A glycine lies at the heart of this site on the preprotein translocase subunit SecB from Cytophagales. Lacking a side chain, it leaves open a patch of strand surface, with acidic residues nearby. The binder is a nanobody, numbered sequentially along its chain. All structures and outcomes here are model predictions, untested by experiment.

Target sequence: MADKRIPFFIKAINTLEFATLPNIYKKEENVRITTNFQIGIDEKNNGIAVLLELNYTCNKNPFIIFKIQNEFGVDNDSFESFKNTKENKIIVPKGFLNHLAAMTVGTVRGVLHEKLKKTEFSEFLLPAIDVSEIPNEDMEYPLEQVAKKKKA

Starting nanobody: QVQLVESGGGLVQAGGSLRLSCAASGRTSSIYQMGWFRQAPGKERESVAAISWSGGSTHYADSVKGRFTISRDNSKNTVYLQMNSLKPEDTAVYYCAAATFDFGLRIGGYAYWGQGTQVTVSS

Initially, the binder's CDR3 lays F101 and F103 against the target strand containing that glycine, G40, while CDR1 meets target D42 and E43, and CDR2 meets P142 and E144. Substitutions always refer to the binder, and each mutant is built from and compared with the best design so far.

## Mutant 1: F101R

F101R gives a large predicted loss. The CDR3 phenylalanine packs against target G40, I41, D42, G47, I48, A49 and E71, whereas the arginine mutant has no reliable pose. Despite the nearby acids, a flexible, charged side chain probably cannot replace a flat ring over these small residues.

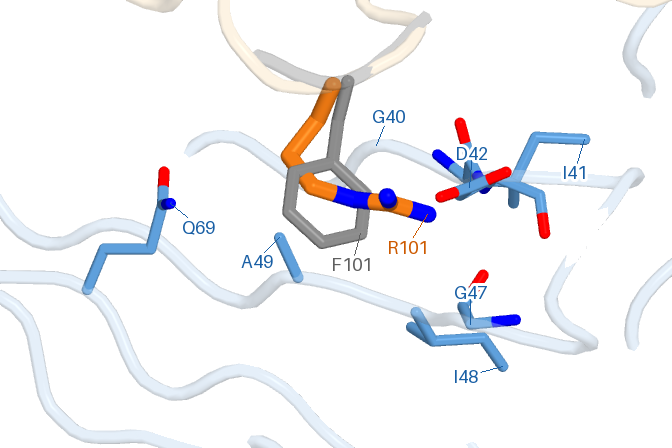
F101R overlaid on the earlier pose near target G40, D42 and A49, with the old side chain gray, the new one orange and target residues blue. The close-ups each come from a single predicted structure, whose polar contacts are dashed; the text goes by what most predictions agree on, which may be fewer bonds.

## Mutant 2: F101N

With F101N, the nanobody is expected to be a much weaker binder. The model cannot place it with confidence. Asparagine is neutral but small and polar, so losing the broad nonpolar ring would explain both this result and that of arginine.

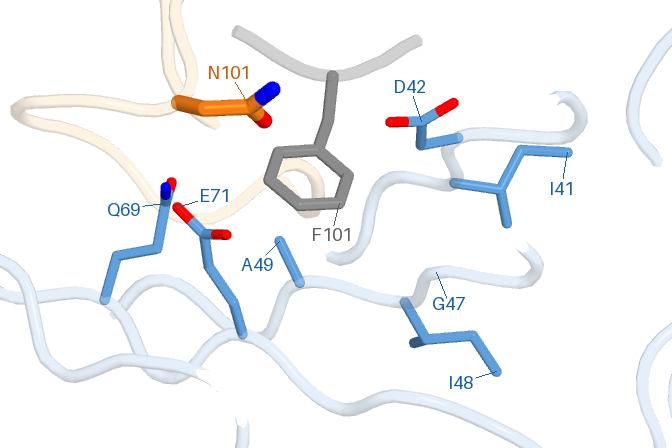
F101N superimposed on the earlier pose near target I41, A49 and E71.

## Mutant 3: S30R

S30R brings a predicted gain. The CDR1 serine makes no consistent target contact, but arginine forms a salt bridge with target E71. Its length and charge plausibly let it use an acid at the edge of the F101 patch while leaving the ring in place. S30R is carried forward.

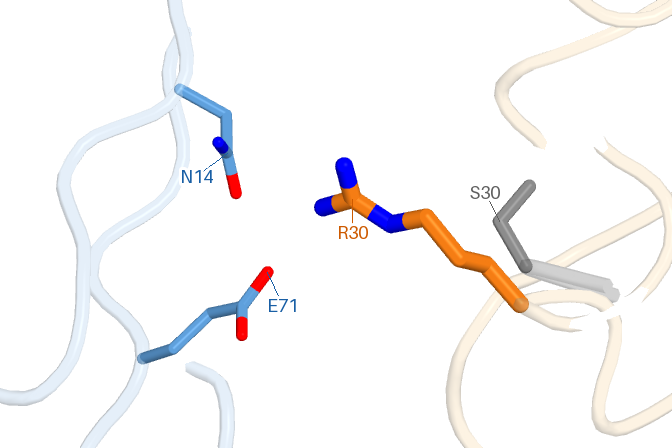
S30R with target N14 and E71.

## Mutant 4: G56A+R106A+G108S

The G56A+R106A+G108S mutant is expected to be a stronger binder. In CDR3, R106 only grazes target Q38, M139 and Y141, while alanine packs against Q38. S108 keeps the glycine's backbone hydrogen bond to target K67 and adds a hydrogen bond to N36. CDR2 position 56 brushes target E144 before and after. Elsewhere, binder Y32 gains packing on E144, and binder D102 sits near that like charge.

A closer fit along the strand may be responsible, though this mutant cannot apportion credit. All three substitutions are kept.

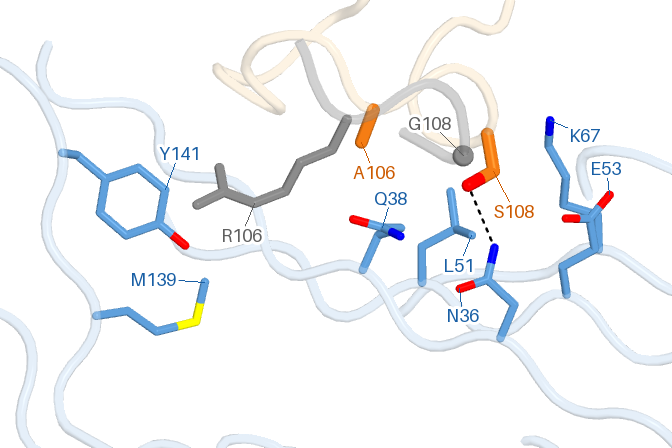
G108S and R106A with target N36, Q38 and K67.

## Mutant 5: Y32R+S52V+Y110E

A large predicted loss follows Y32R+S52V+Y110E. Beforehand, Y32 in CDR1 packs on target D42 and E144 and hydrogen-bonds to the E43 backbone, S52 in CDR2 hydrogen-bonds to E144, and Y110 in CDR3 skims K67. No dependable pose remains. Losing the tyrosine ring at 32 or the hydroxyl at 52 could each be costly, but the effects are not separated.

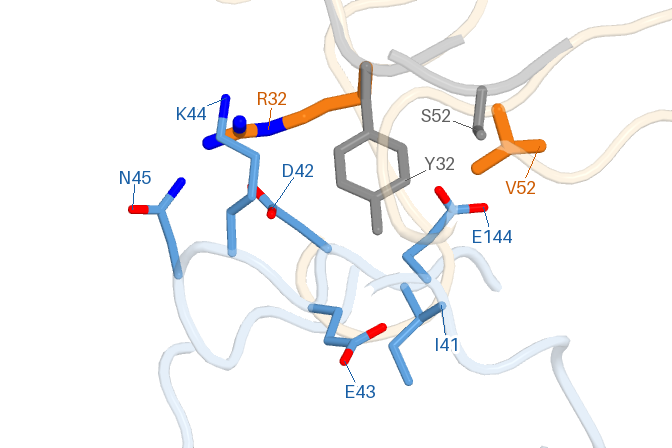
Y32R and S52V laid onto the earlier pose near target D42, E43 and E144.

## Mutant 6: Q33S+G104R

Q33S+G104R yields a predicted gain. CDR1 position 33 has no steady target contact in either form. In CDR3, G104 also has none, but arginine hydrogen-bonds to the target E140 backbone and packs on Y141, a pairing suited to its flat, hydrogen-bond-donating tip. Around target E144, binder W53 and S54 gain packing and S54 a backbone hydrogen bond, while S57 loses its hydrogen bond.

The arginine offers the more visible explanation, although Q33S may act indirectly. Both join the best design so far.

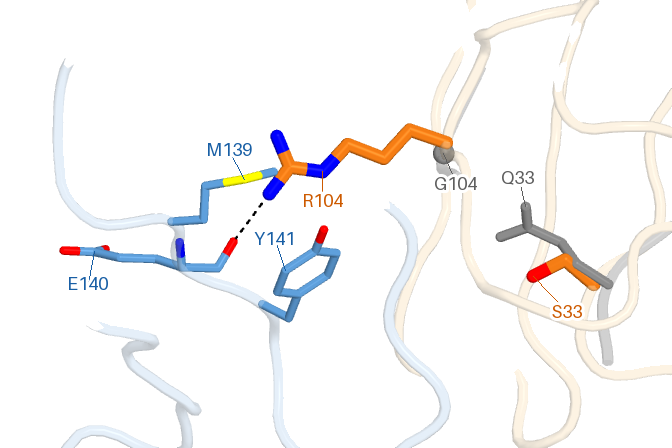
G104R and Q33S with target M139, E140 and Y141.

## Mutant 7: F101H+F103M

F101H+F103M is expected to make a far weaker binder. It replaces both the F101 ring and the F103 ring, which rests on target Q38, I39, G40 and L51, and no convincing pose emerges. Histidine is smaller and more polar, and methionine is flexible, so either may cover the strand poorly.

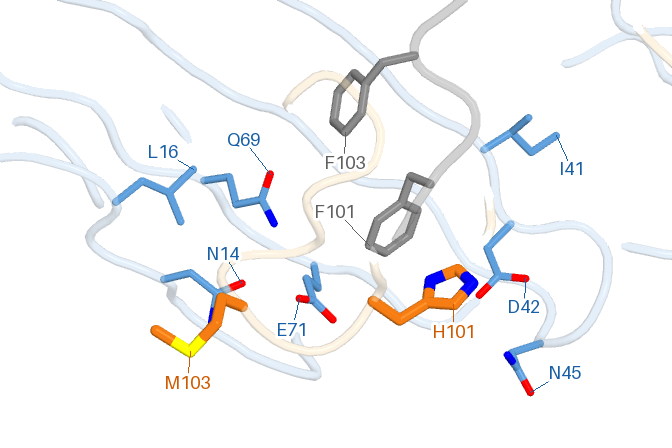
F101H and F103M overlaid on the earlier pose near target I41, D42 and E71.

## Mutant 8: S29D+S54G+L105M

S29D+S54G+L105M leaves predicted binding about the same. CDR1 position 29 still grazes target K44, and CDR3 position 105 still has no regular contact. In CDR2, G54 keeps the backbone hydrogen bond to target E144 but loses the serine's other hydrogen bond and packing. Binder G55 and A56 add backbone hydrogen bonds to E144, and A56 packs on P142, which may compensate. These substitutions are not kept.

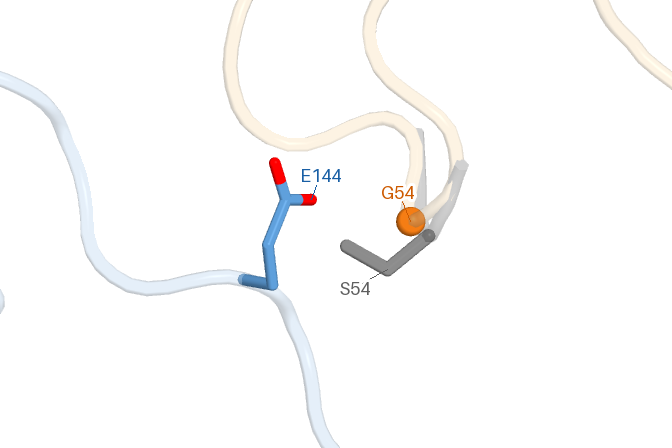
S54G with target E144.

## Mutant 9: T100K

For T100K, no appreciable change in binding is predicted. The CDR3 threonine lightly touches target D42, whereas lysine forms a salt bridge with E71, and binder A56 gains packing on P142. Binder R30 already pairs with E71 in the best design so far, so another positive partner may add little. T100 stays.

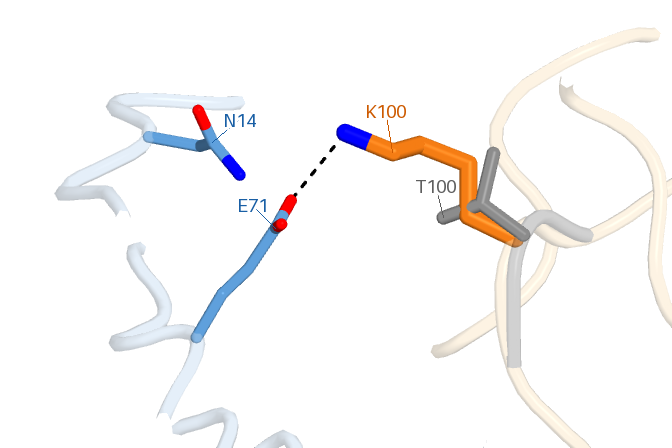
T100K with target N14 and E71.

## Mutant 10: A106R

A106R, which restores the starting residue, produces a large predicted loss. Arginine packs on target Q38 as alanine does and adds a hydrogen bond to it, while binder S108 gains one to E53. These contacts do not explain the loss. A bulky, charged side chain may be costly here, perhaps especially with R104 now nearby. Alanine is favored in this background and remains.

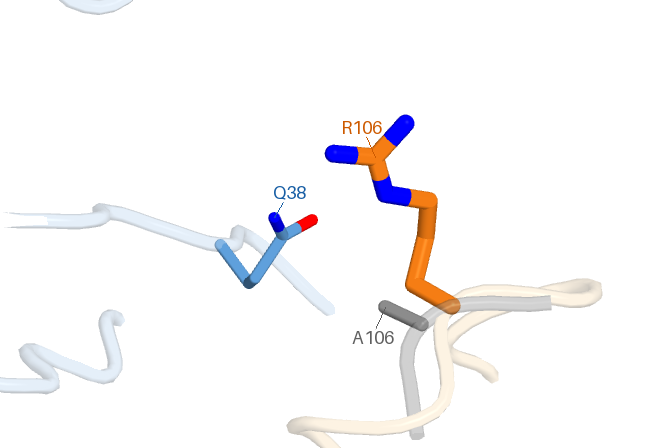
A106R with target Q38.

## Mutant 11: Y32R+G109K

The Y32R+G109K mutant is expected to bind much more weakly. Y32 had contacted target D42, E43 and E144, and G109 in CDR3 had just brushed L51; afterwards the pose is uncertain. The recurrence of Y32R suggests that positive charge cannot stand in for the tyrosine, though lysine at 109 could also crowd the loop.

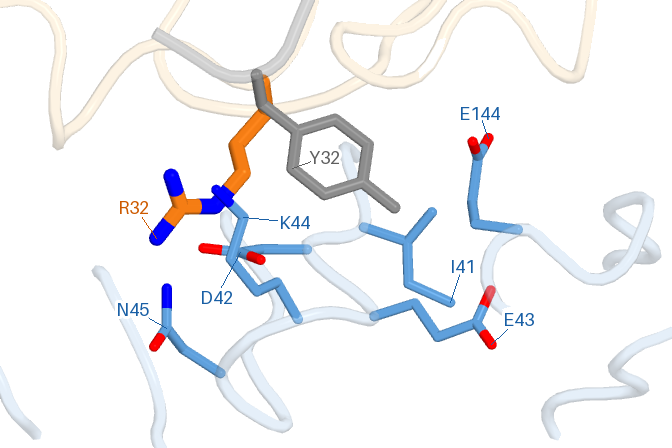
Y32R superimposed on the earlier pose near target D42, E43 and E144.

## Mutant 12: G55D+F103N

G55D+F103N results in a large predicted loss. The model finds no trustworthy binding arrangement. Aspartate puts a negative charge in CDR2 where glycine grazed target E144, and asparagine removes the ring covering Q38, I39, G40 and L51. Repulsion, lost packing or both could account for the result.

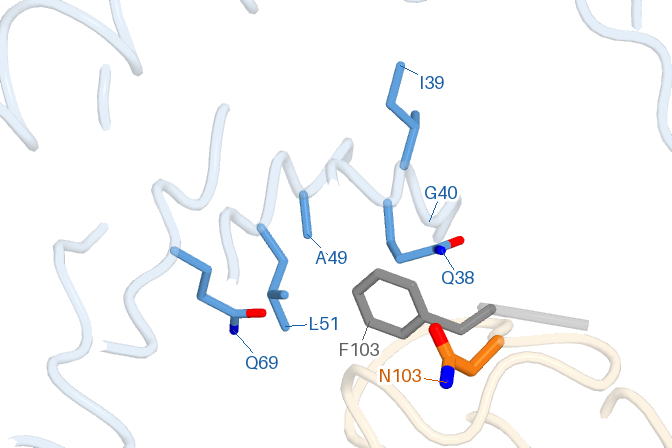
F103N laid onto the earlier pose near target Q38, G40 and L51.

## Mutant 13: S54V+T100A+D102T

A much weaker binder is expected from S54V+T100A+D102T. Before the change, S54 hydrogen-bonds to and packs on target E144, T100 grazes D42, and D102 in CDR3 pairs backbone to backbone with I41 while packing on I41 and Y141. The mutant cannot be confidently placed, even though it removes the like charge near E144. Branched valine and threonine might distort the loops, but the cause is unresolved.

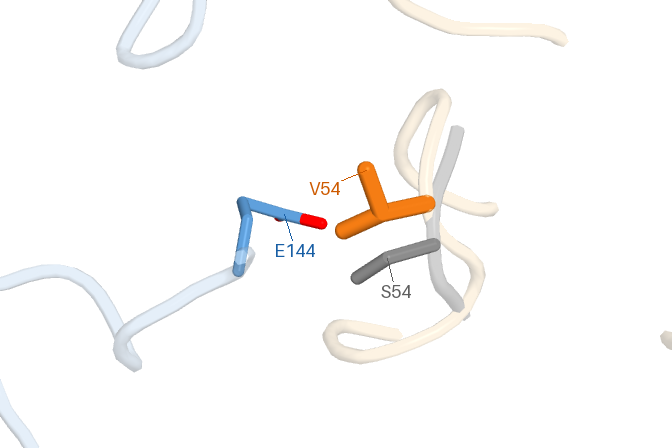
S54V overlaid on the earlier pose near target E144.

## Mutant 14: S52K+F101R

With S52K+F101R, the predicted loss is large. The S52 hydrogen bond to target E144 and the F101 packing around G40 give way to an ill-defined pose. F101R had this effect alone in the starting design, so little can be inferred about lysine at 52.

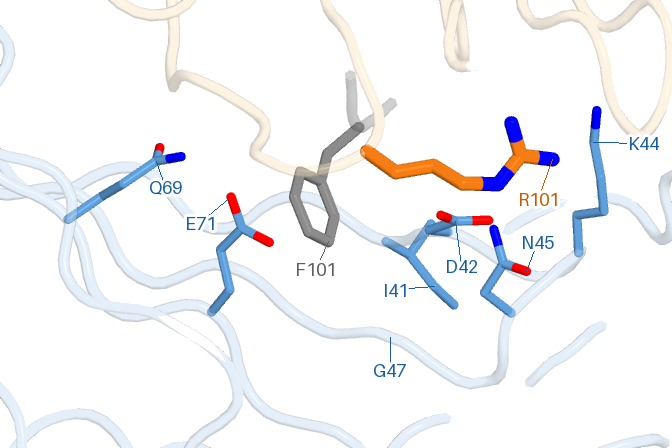
F101R superimposed on the earlier pose near target I41, D42 and G47.

## Mutant 15: Y32H+F103I+S108P

Y32H+F103I+S108P is expected to be a far weaker binder. No pose is well supported. Histidine shortens the side chain reaching target D42 and E43, isoleucine replaces the flat ring over G40, and proline constrains the CDR3 backbone where it hydrogen-bonds to K67. Any of these could contribute.

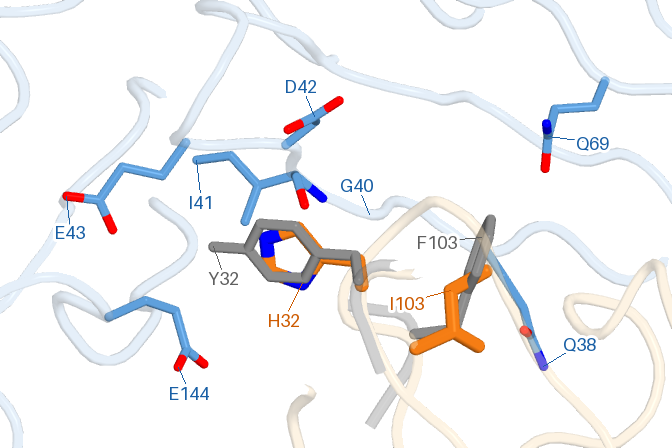
F103I and Y32H with target Q38, G40, D42 and E43.

## The resulting design

The best design overall is mutant 6, carrying S30R+Q33S+G56A+G104R+R106A+G108S. It shows a large predicted gain over the start, and its interface is modelled with confidence.

Final nanobody: QVQLVESGGGLVQAGGSLRLSCAASGRTSRIYSMGWFRQAPGKERESVAAISWSGASTHYADSVKGRFTISRDNSKNTVYLQMNSLKPEDTAVYYCAAATFDFRLAISGYAYWGQGTQVTVSS

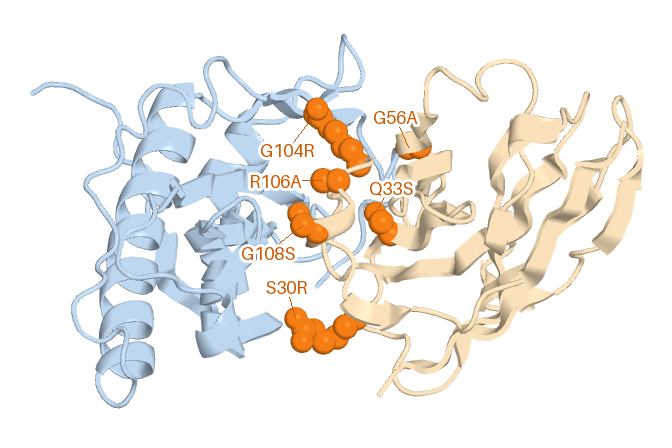
The whole final complex, with the target pale blue, the binder pale orange and side chains that differ from the start as orange spheres.

## What the predictions favor

The predictions favor a binder that covers the strand around target G40 with phenylalanines at 101 and 103, with the D102 backbone paired to target I41 between them. The evidence is direct for F101; F103 was only replaced alongside other residues.

Around this core, they favor arginine at binder position 30 for target E71 and a small side chain at 106 against Q38. Support for R104 against target E140 and Y141, S108 beside K67, and Y32 along D42 and E43 comes from combined substitutions. In CDR2, small hydrogen-bonding residues such as S52 and S54 appear to suit target E144, although backbone bonds may compensate at 54.

The clearest things to avoid are polar or charged replacements for F101 and arginine at 106. Replacing Y32 or F103, or placing an acid beside target E144, also looks risky. An extra salt bridge or hydrogen bond does not by itself ensure a predicted gain.